User: What surface of the target does this nanobody cover?

Reply: It covers a largely helical patch of a DUF1896 family protein from Muribaculaceae, where aromatic side chains lie among acidic ones, with loops alongside. Every gain, loss or tie discussed here is a computational estimate, as is every structure.

User: Here are the sequences, numbered sequentially along each chain rather than by an antibody scheme.

Target: MKNTPDAYERYLSTYLSNNNYPEAEDLSFITARADQAYDVFCEARRGGVDVSTAEELALIALMQGYQGESFDDLVREILFDYCPEEGYDFFISDMEDRLEDYREQYSPDKYPPYSAEYEAFKTELLGVIDDYFTTYLPTE

Starting binder: QVQLVESGGGLVQPGGRLRLSCAASGFTGILFLMQWYRQSPGTERELVAAINLDTGSTDYGDSVKGRFTISRDNAKTTVYLEMNSLKPEDTATYYCSALDRKETYWGRGTQVTVSS

Computed backbone of the complex, before any changes:
Amino acid sequence: MKNTPDAYERYLSTYLSNNNYPEAEDLSFITARADQAYDVFCEARRGGVDVSTAEELALIALMQGYQGESFDDLVREILFDYCPEEGYDFFISDMEDRLEDYREQYSPDKYPPYSAEYEAFKTELLGVIDDYFTTYLPTE
Amino acid sequence: QVQLVESGGGLVQPGGRLRLSCAASGFTGILFLMQWYRQSPGTERELVAAINLDTGSTDYGDSVKGRFTISRDNAKTTVYLEMNSLKPEDTATYYCSALDRKETYWGRGTQVTVSS
Repeated sequence: MKNTPDAYERYLSTYLSNNNYPEAEDLSFITARADQAYDVFCEARRGGVDVSTAEELALIALMQGYQGESFDDLVREILFDYCPEEGYDFFISDMEDRLEDYREQYSPDKYPPYSAEYEAFKTELLGVIDDYFTTYLPTE
Repeated sequence: QVQLVESGGGLVQPGGRLRLSCAASGFTGILFLMQWYRQSPGTERELVAAINLDTGSTDYGDSVKGRFTISRDNAKTTVYLEMNSLKPEDTATYYCSALDRKETYWGRGTQVTVSS
């Protein structure tokens, strides 16, 4: 990857869009985060760190709070007990009315894994998904 | 054994129409989702359409929205894919799939060729 502010912007913007983060449309956030990552890269290079290691440090700074599980990954983890993986994308889409508020609340930095907040969030989300399958797809 | 039998494929001119059918039999559990996938040589299999067999809710791949319609019969054992305004890019083998809670079942596929 080229180590420029523009390259970092594209990387972050693409990642946020592909994982449905609301910050994907916040250009000032993306620009500021990319500039911060570029400053990390330049500071490391000035300190004698090789290009590959400086790039790694910059990417850590760029992706802070987003290195964890995406919302869709969390939903897929729950769906494992409800349907085969070929159904995951359909049911994520079909449940979107029920999921959208949870999607908006979620980010990995607000709900770090193994925290009380994360476990409460996951439990509530499980209840929503379980209700969907119980209400619309009876077991017979 | 669950069996899925596709039919209705063939050769059609651009702008033409086809109707695919997929009949499910031999299932012991409740099938709750049926889907159409397609695959051209050298590409990954792509979702075309899906229908929730209980509610009738549907979803479509972006490339076929507005042109293709998935539907089901009243017995919920057969699904159809109405294919309108066909393009050469729609040329592929079309596969039916059906899902119960534990497993995905696949048909053998039916060929659709859109060519002059």

Each trial edits the binder's best version so far, the incumbent. What do p.Ile30His, p.Phe32Ile and p.Arg101Tyr do to complex formation?

Reply: They are predicted to leave it about unchanged, so the starting design stays. In CDR1, His30 gives up Ile30's packing on target Glu140, and the smaller Ile32 keeps target Phe91 but loses Cys83 and Leu137. In CDR3, Arg101's contacts with target Asp81 and Tyr82 give way to Tyr101 hydrogen-bonding to the Tyr136 backbone and packing on Leu137. Gains and losses may cancel.

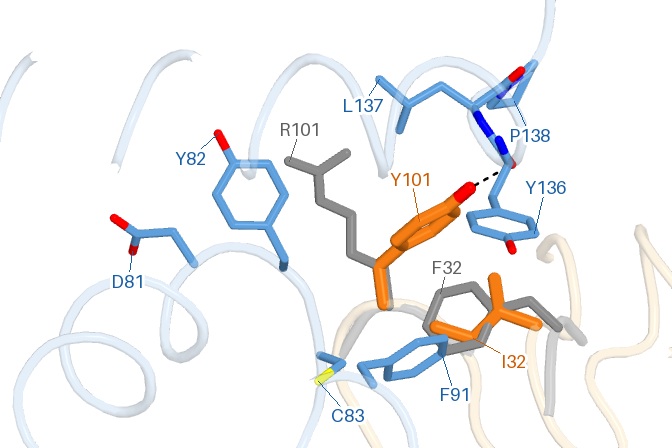
Edits p.Arg101Tyr and p.Phe32Ile near target Tyr82, Phe91 and Leu137, with old side chains gray, new ones orange and target residues blue. Only one of the repeated predictions is pictured each time, with dashes for its possible hydrogen bonds; the description keeps to bonds found in a majority of the models.

User: With p.Ala50Lys, p.Asp100Leu and p.Arg101Tyr, would the binder hold on more firmly?

Reply: No, far less firmly by prediction, with no reliable pose. CDR2's Ala50 lies against target Phe90, where a long, charged lysine may fit badly. Binder Asp100 only grazes target Pro84, and Tyr101 has already appeared in a tie, so lysine is a suspect, though unproven.

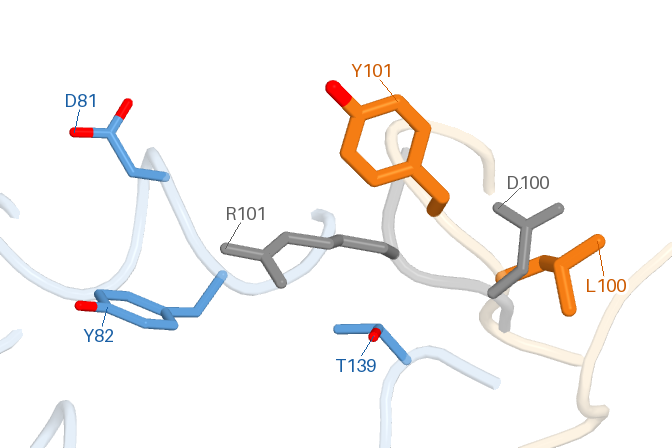
Edits p.Arg101Tyr and p.Asp100Leu, overlaid on the incumbent's pose, near target Asp81 and Tyr82.

User: Tag p.Thr55Met, p.Leu99Ile and p.Arg101Tyr: better, worse or tie?

Reply: Much worse, as computed, and the binder cannot be placed confidently. Its Thr55 in CDR2 normally rests on target Tyr136, and Leu99 in CDR3 on Pro84 and Glu86. Methionine's length or isoleucine's earlier branching could disturb those fits.

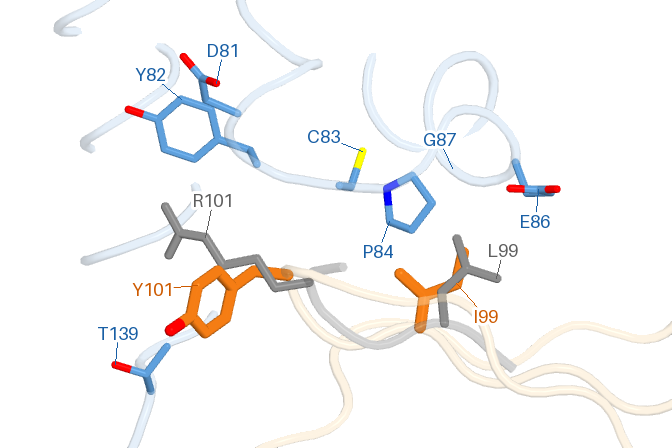
Edits p.Arg101Tyr and p.Leu99Ile near target Tyr82, Pro84 and Glu86.

User: Do p.Phe32Lys, p.Ala50Pro and p.Leu99Glu make a poorer binder than the incumbent?

Reply: Yes, a far poorer one is predicted, without a dependable pose. Lysine brings charge to a position that packs on target Phe91 and Leu137, glutamate could repel target Glu86, and proline may distort the binder's strand beside target Phe90.

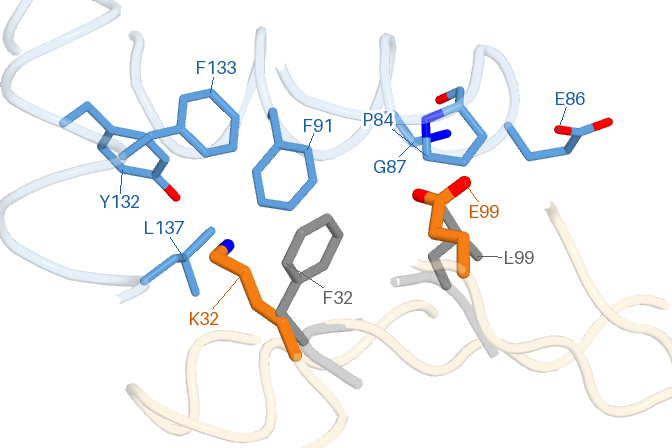
Edits p.Phe32Lys and p.Leu99Glu, overlaid on the incumbent's pose, near target Glu86, Phe91 and Leu137.

User: How do p.Leu33Phe, p.Gln35Lys and p.Arg101Trp affect complex formation?

Reply: It is predicted to be strongly disfavoured, and the pose is uncertain. In CDR1, Leu33 packs on target Phe90 and Phe91, while Gln35 hydrogen-bonds to the Glu86 backbone. Phenylalanine may crowd the rings, lysine lacks glutamine's amide, and tryptophan adds bulk near target Tyr82.

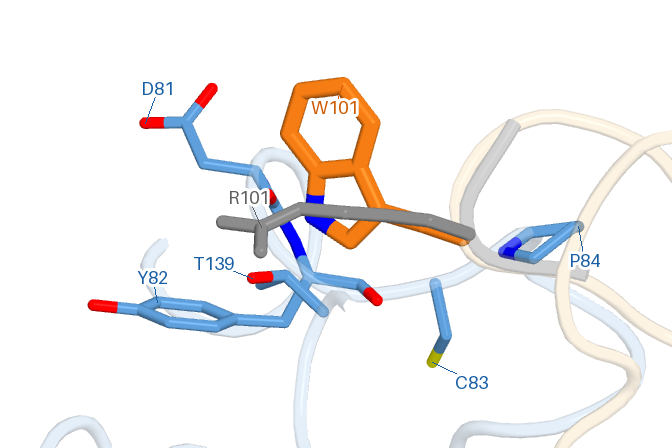
Edit p.Arg101Trp, overlaid on the incumbent's pose, near target Asp81 and Tyr82.

User: Would p.Phe32Ile, p.Leu33Ser and p.Gln35Arg tighten the hold?

Reply: No, the modelled hold is much weaker, with no trustworthy placement. Shrinking binder residues 32 and 33 together probably strips nonpolar cover from target Phe90 and Phe91, and arginine may not reproduce Gln35's hydrogen bond.

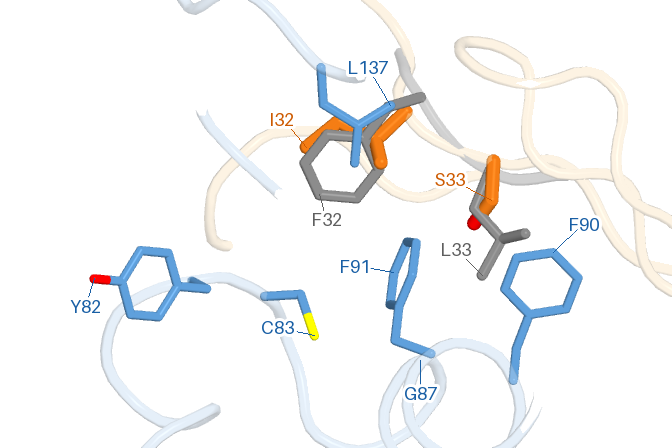
Edits p.Phe32Ile and p.Leu33Ser, overlaid on the incumbent's pose, near target Phe90 and Phe91.

User: Better, worse or tie for p.Leu99Met and p.Asp100Ser?

Reply: Worse, by prediction. Met99 keeps leucine's contacts with target Pro84 and Glu86 and adds Gly87, while Ser100, like aspartate, just brushes Pro84. However, binder Gln35 loses its hydrogen bond to the Glu86 backbone, which may outweigh the extra packing.

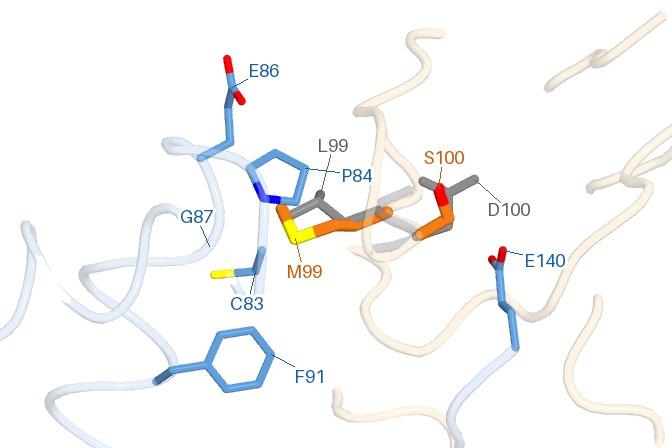
Edits p.Leu99Met and p.Asp100Ser near target Pro84, Glu86 and Gly87.

User: Is the variant with p.Ala50Val and p.Thr58Glu a poorer binder?

Reply: Yes, it is predicted to be poorer, and its pose is unresolved. Both CDR2 positions border target Phe90, Ala50 closely and Thr58 marginally. There may be little room beyond alanine's methyl group, though the added charge could also matter.

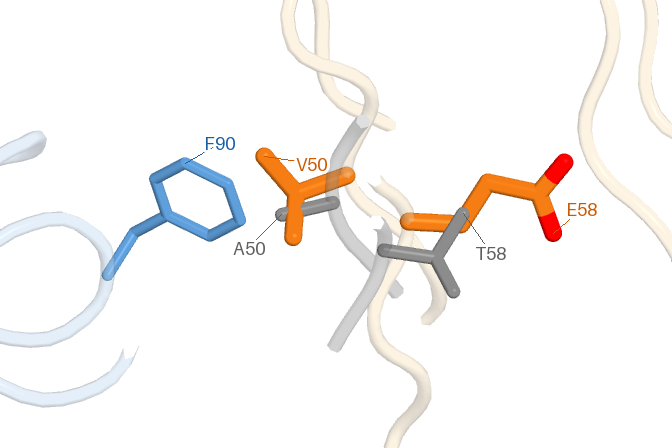
Edits p.Ala50Val and p.Thr58Glu beside target Phe90.

User: What happens to complex formation with p.Asp59Asn, p.Leu99Phe and p.Lys102Phe?

Reply: It is heavily disfavoured in the calculation, which finds no convincing pose. CDR2's Asp59 packs on target Phe90, and asparagine keeps roughly that shape. Two new rings in CDR3 might crowd target Pro84, which Leu99 presses against and Lys102 skims, but the cause is unclear.

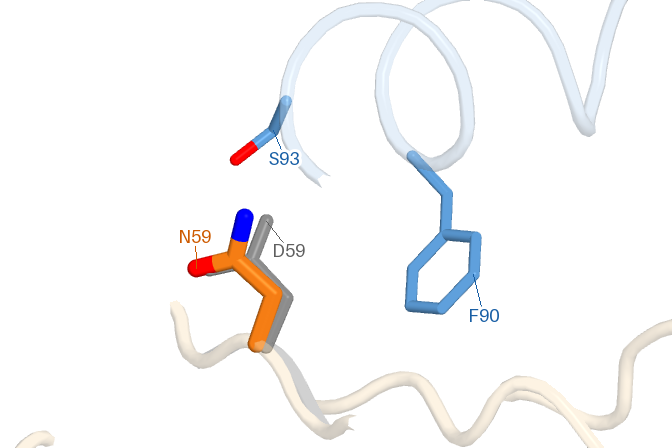
Edit p.Asp59Asn, overlaid on the incumbent's pose, near target Phe90 and Ser93.

User: Would the binder grip harder with p.Leu33Val, p.Asn52Pro and p.Glu103Trp?

Reply: No, the expected grip is far weaker, and no placement is secure. Valine shortens Leu33's reach toward target Phe90 and Phe91. Proline may bend CDR2 where Asn52 meets Phe90, and tryptophan enlarges a CDR3 residue that scarcely reaches target Pro84.

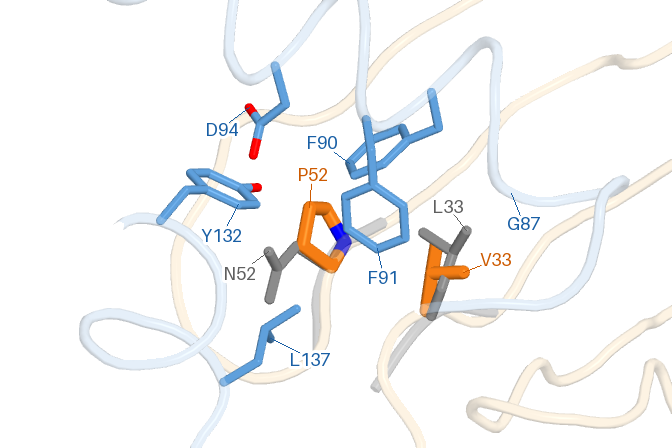
Edits p.Asn52Pro and p.Leu33Val, overlaid on the incumbent's pose, near target Phe90 and Phe91.

User: How would you tag p.Phe32Ile with p.Asn52Leu?

Reply: Better, by prediction, and both edits enter the new incumbent. Ile32 again keeps only target Phe91 from phenylalanine's contacts. Asn52 packed on target Phe90 alone, whereas Leu52 spans Phe90 and Phe91. A nonpolar side chain plausibly suits those rings better than an amide, although neither edit is tested alone.

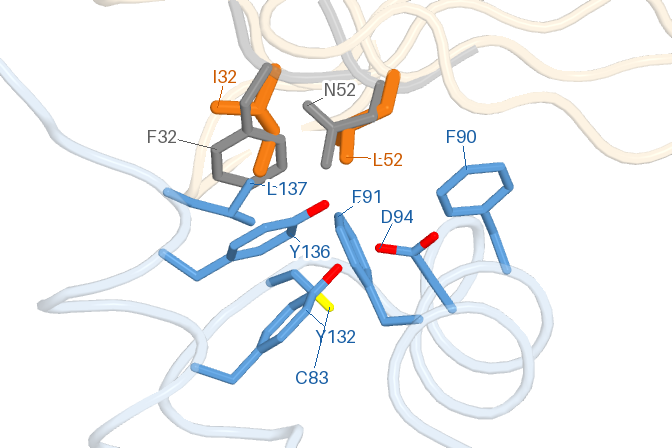
Edits p.Asn52Leu and p.Phe32Ile near target Phe90, Phe91 and Leu137.

User: Do p.Asp59Glu and p.Leu99Glu give a poorer binder than this incumbent?

Reply: Yes, a poorer one is predicted, despite new contacts. Glu59 retains target Phe90 and adds a hydrogen bond to Ser93, and binder Asp54 gains packing on target Pro138. Glu99 keeps target Pro84 and hydrogen-bonds to the Gly87 backbone, but replaces leucine's packing on Glu86 with a nearby like charge. That repulsion may outweigh the gains.

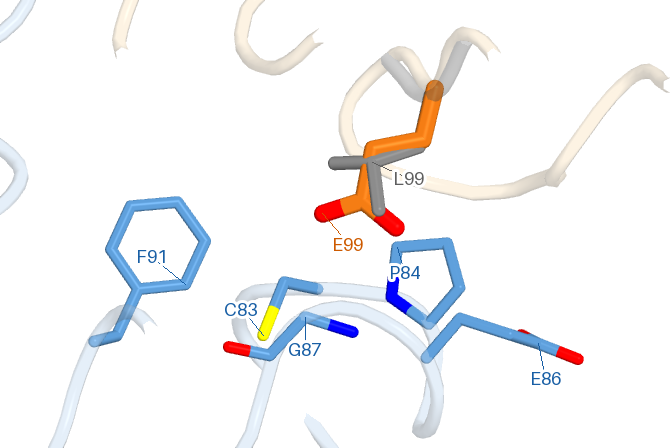
Edit p.Leu99Glu near target Pro84, Glu86 and Gly87.

User: What do p.Leu33Glu, p.Asp100His and p.Arg101Lys mean for complex formation?

Reply: It is predicted to be sharply disfavoured, with no credible pose. Binder residues 100 and 101 touch the target only lightly in this incumbent. The likelier problem is glutamate's charge where Leu33 covers target Phe90 and Phe91.

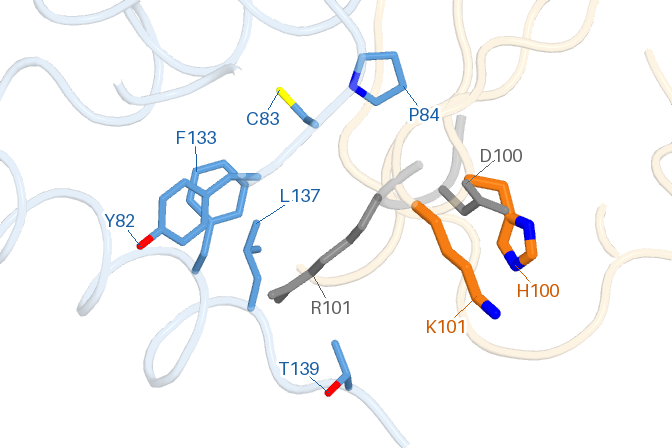
Edits p.Arg101Lys and p.Asp100His, overlaid on the incumbent's pose, near target Tyr82, Pro84 and Leu137.

User: Would p.Asp59Met and p.Thr104Tyr give a firmer hold?

Reply: No, a much looser one is predicted. Met59 still packs on target Phe90. In CDR3, Tyr104 touches target Glu86 but loses threonine's hydrogen bond to it. Binder Leu99 also trades Glu86 for Phe91, while binder Asp54 picks up Pro138. The weakened contact around Glu86 is a plausible cause.

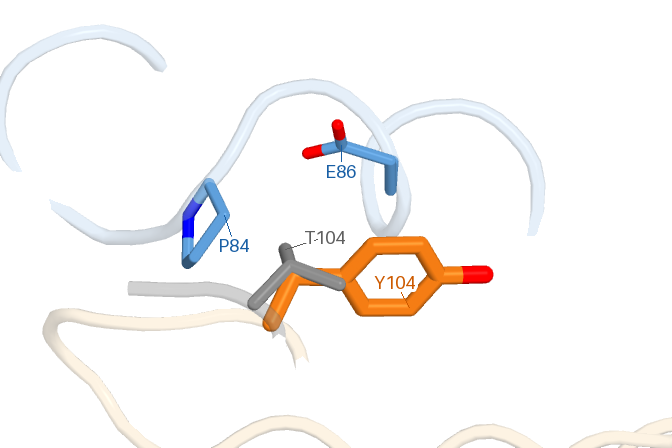
Edit p.Thr104Tyr near target Pro84 and Glu86.

User: Which tag fits p.Gly29Pro, p.Ile30Ser and p.Asp54Ser?

Reply: Better, as computed, and all three are carried forward. In CDR2, Asp54 only grazed target Tyr136, whereas Ser54 hydrogen-bonds to its backbone. In CDR1, Gly29 and Ile30 had no stable contact in the incumbent. Ser30 still has none, but Pro29 brushes target Pro138, and binder Ile32 now packs on it. The new hydrogen bond and a stiffer CDR1 could both contribute.

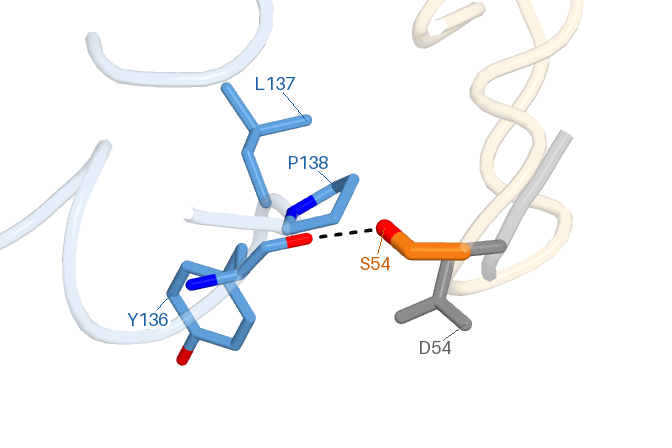
Edit p.Asp54Ser near target Tyr136, Leu137 and Pro138.

User: Which design comes out best overall?

Reply: The one carrying p.Gly29Pro, p.Ile30Ser, p.Phe32Ile, p.Asn52Leu and p.Asp54Ser. It is predicted to bind far better than the start, with moderate confidence in the interface.

Final binder: QVQLVESGGGLVQPGGRLRLSCAASGFTPSLILMQWYRQSPGTERELVAAILLSTGSTDYGDSVKGRFTISRDNAKTTVYLEMNSLKPEDTATYYCSALDRKETYWGRGTQVTVSS

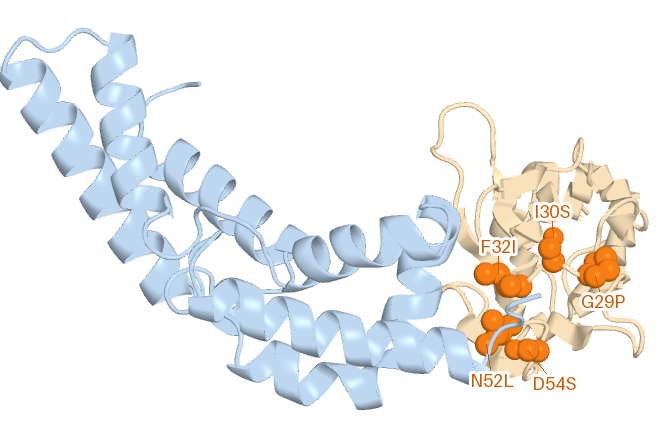
The whole final complex, with the target pale blue, the binder pale orange and side chains that differ from the start as orange spheres.

User: What does this target want from a binder?

Reply: The predictions favour nonpolar, aliphatic side chains over target Phe90, Phe91 and Leu137, supplied by binder Ile32, Leu33 and Leu52, with a small Ala50 and with Asp59 also against Phe90. Around target Glu86, they favour Leu99 for packing and the neutral hydrogen-bonders Gln35 and Thr104. Small hydroxyl side chains line the edge: binder Ser54 and Thr55 meet target Tyr136, and Ser57 hydrogen-bonds to target Asp94. Binder Arg101 changes partners between designs, ending on target Phe133.

The predictions argue against charge at binder positions 32, 33 and 99, replacing Leu33 or Gln35, and extra bulk at 50 or 104. Because every edit comes in a group, these preferences remain inferences, but added contacts do not appear to compensate for disturbing those around target Glu86.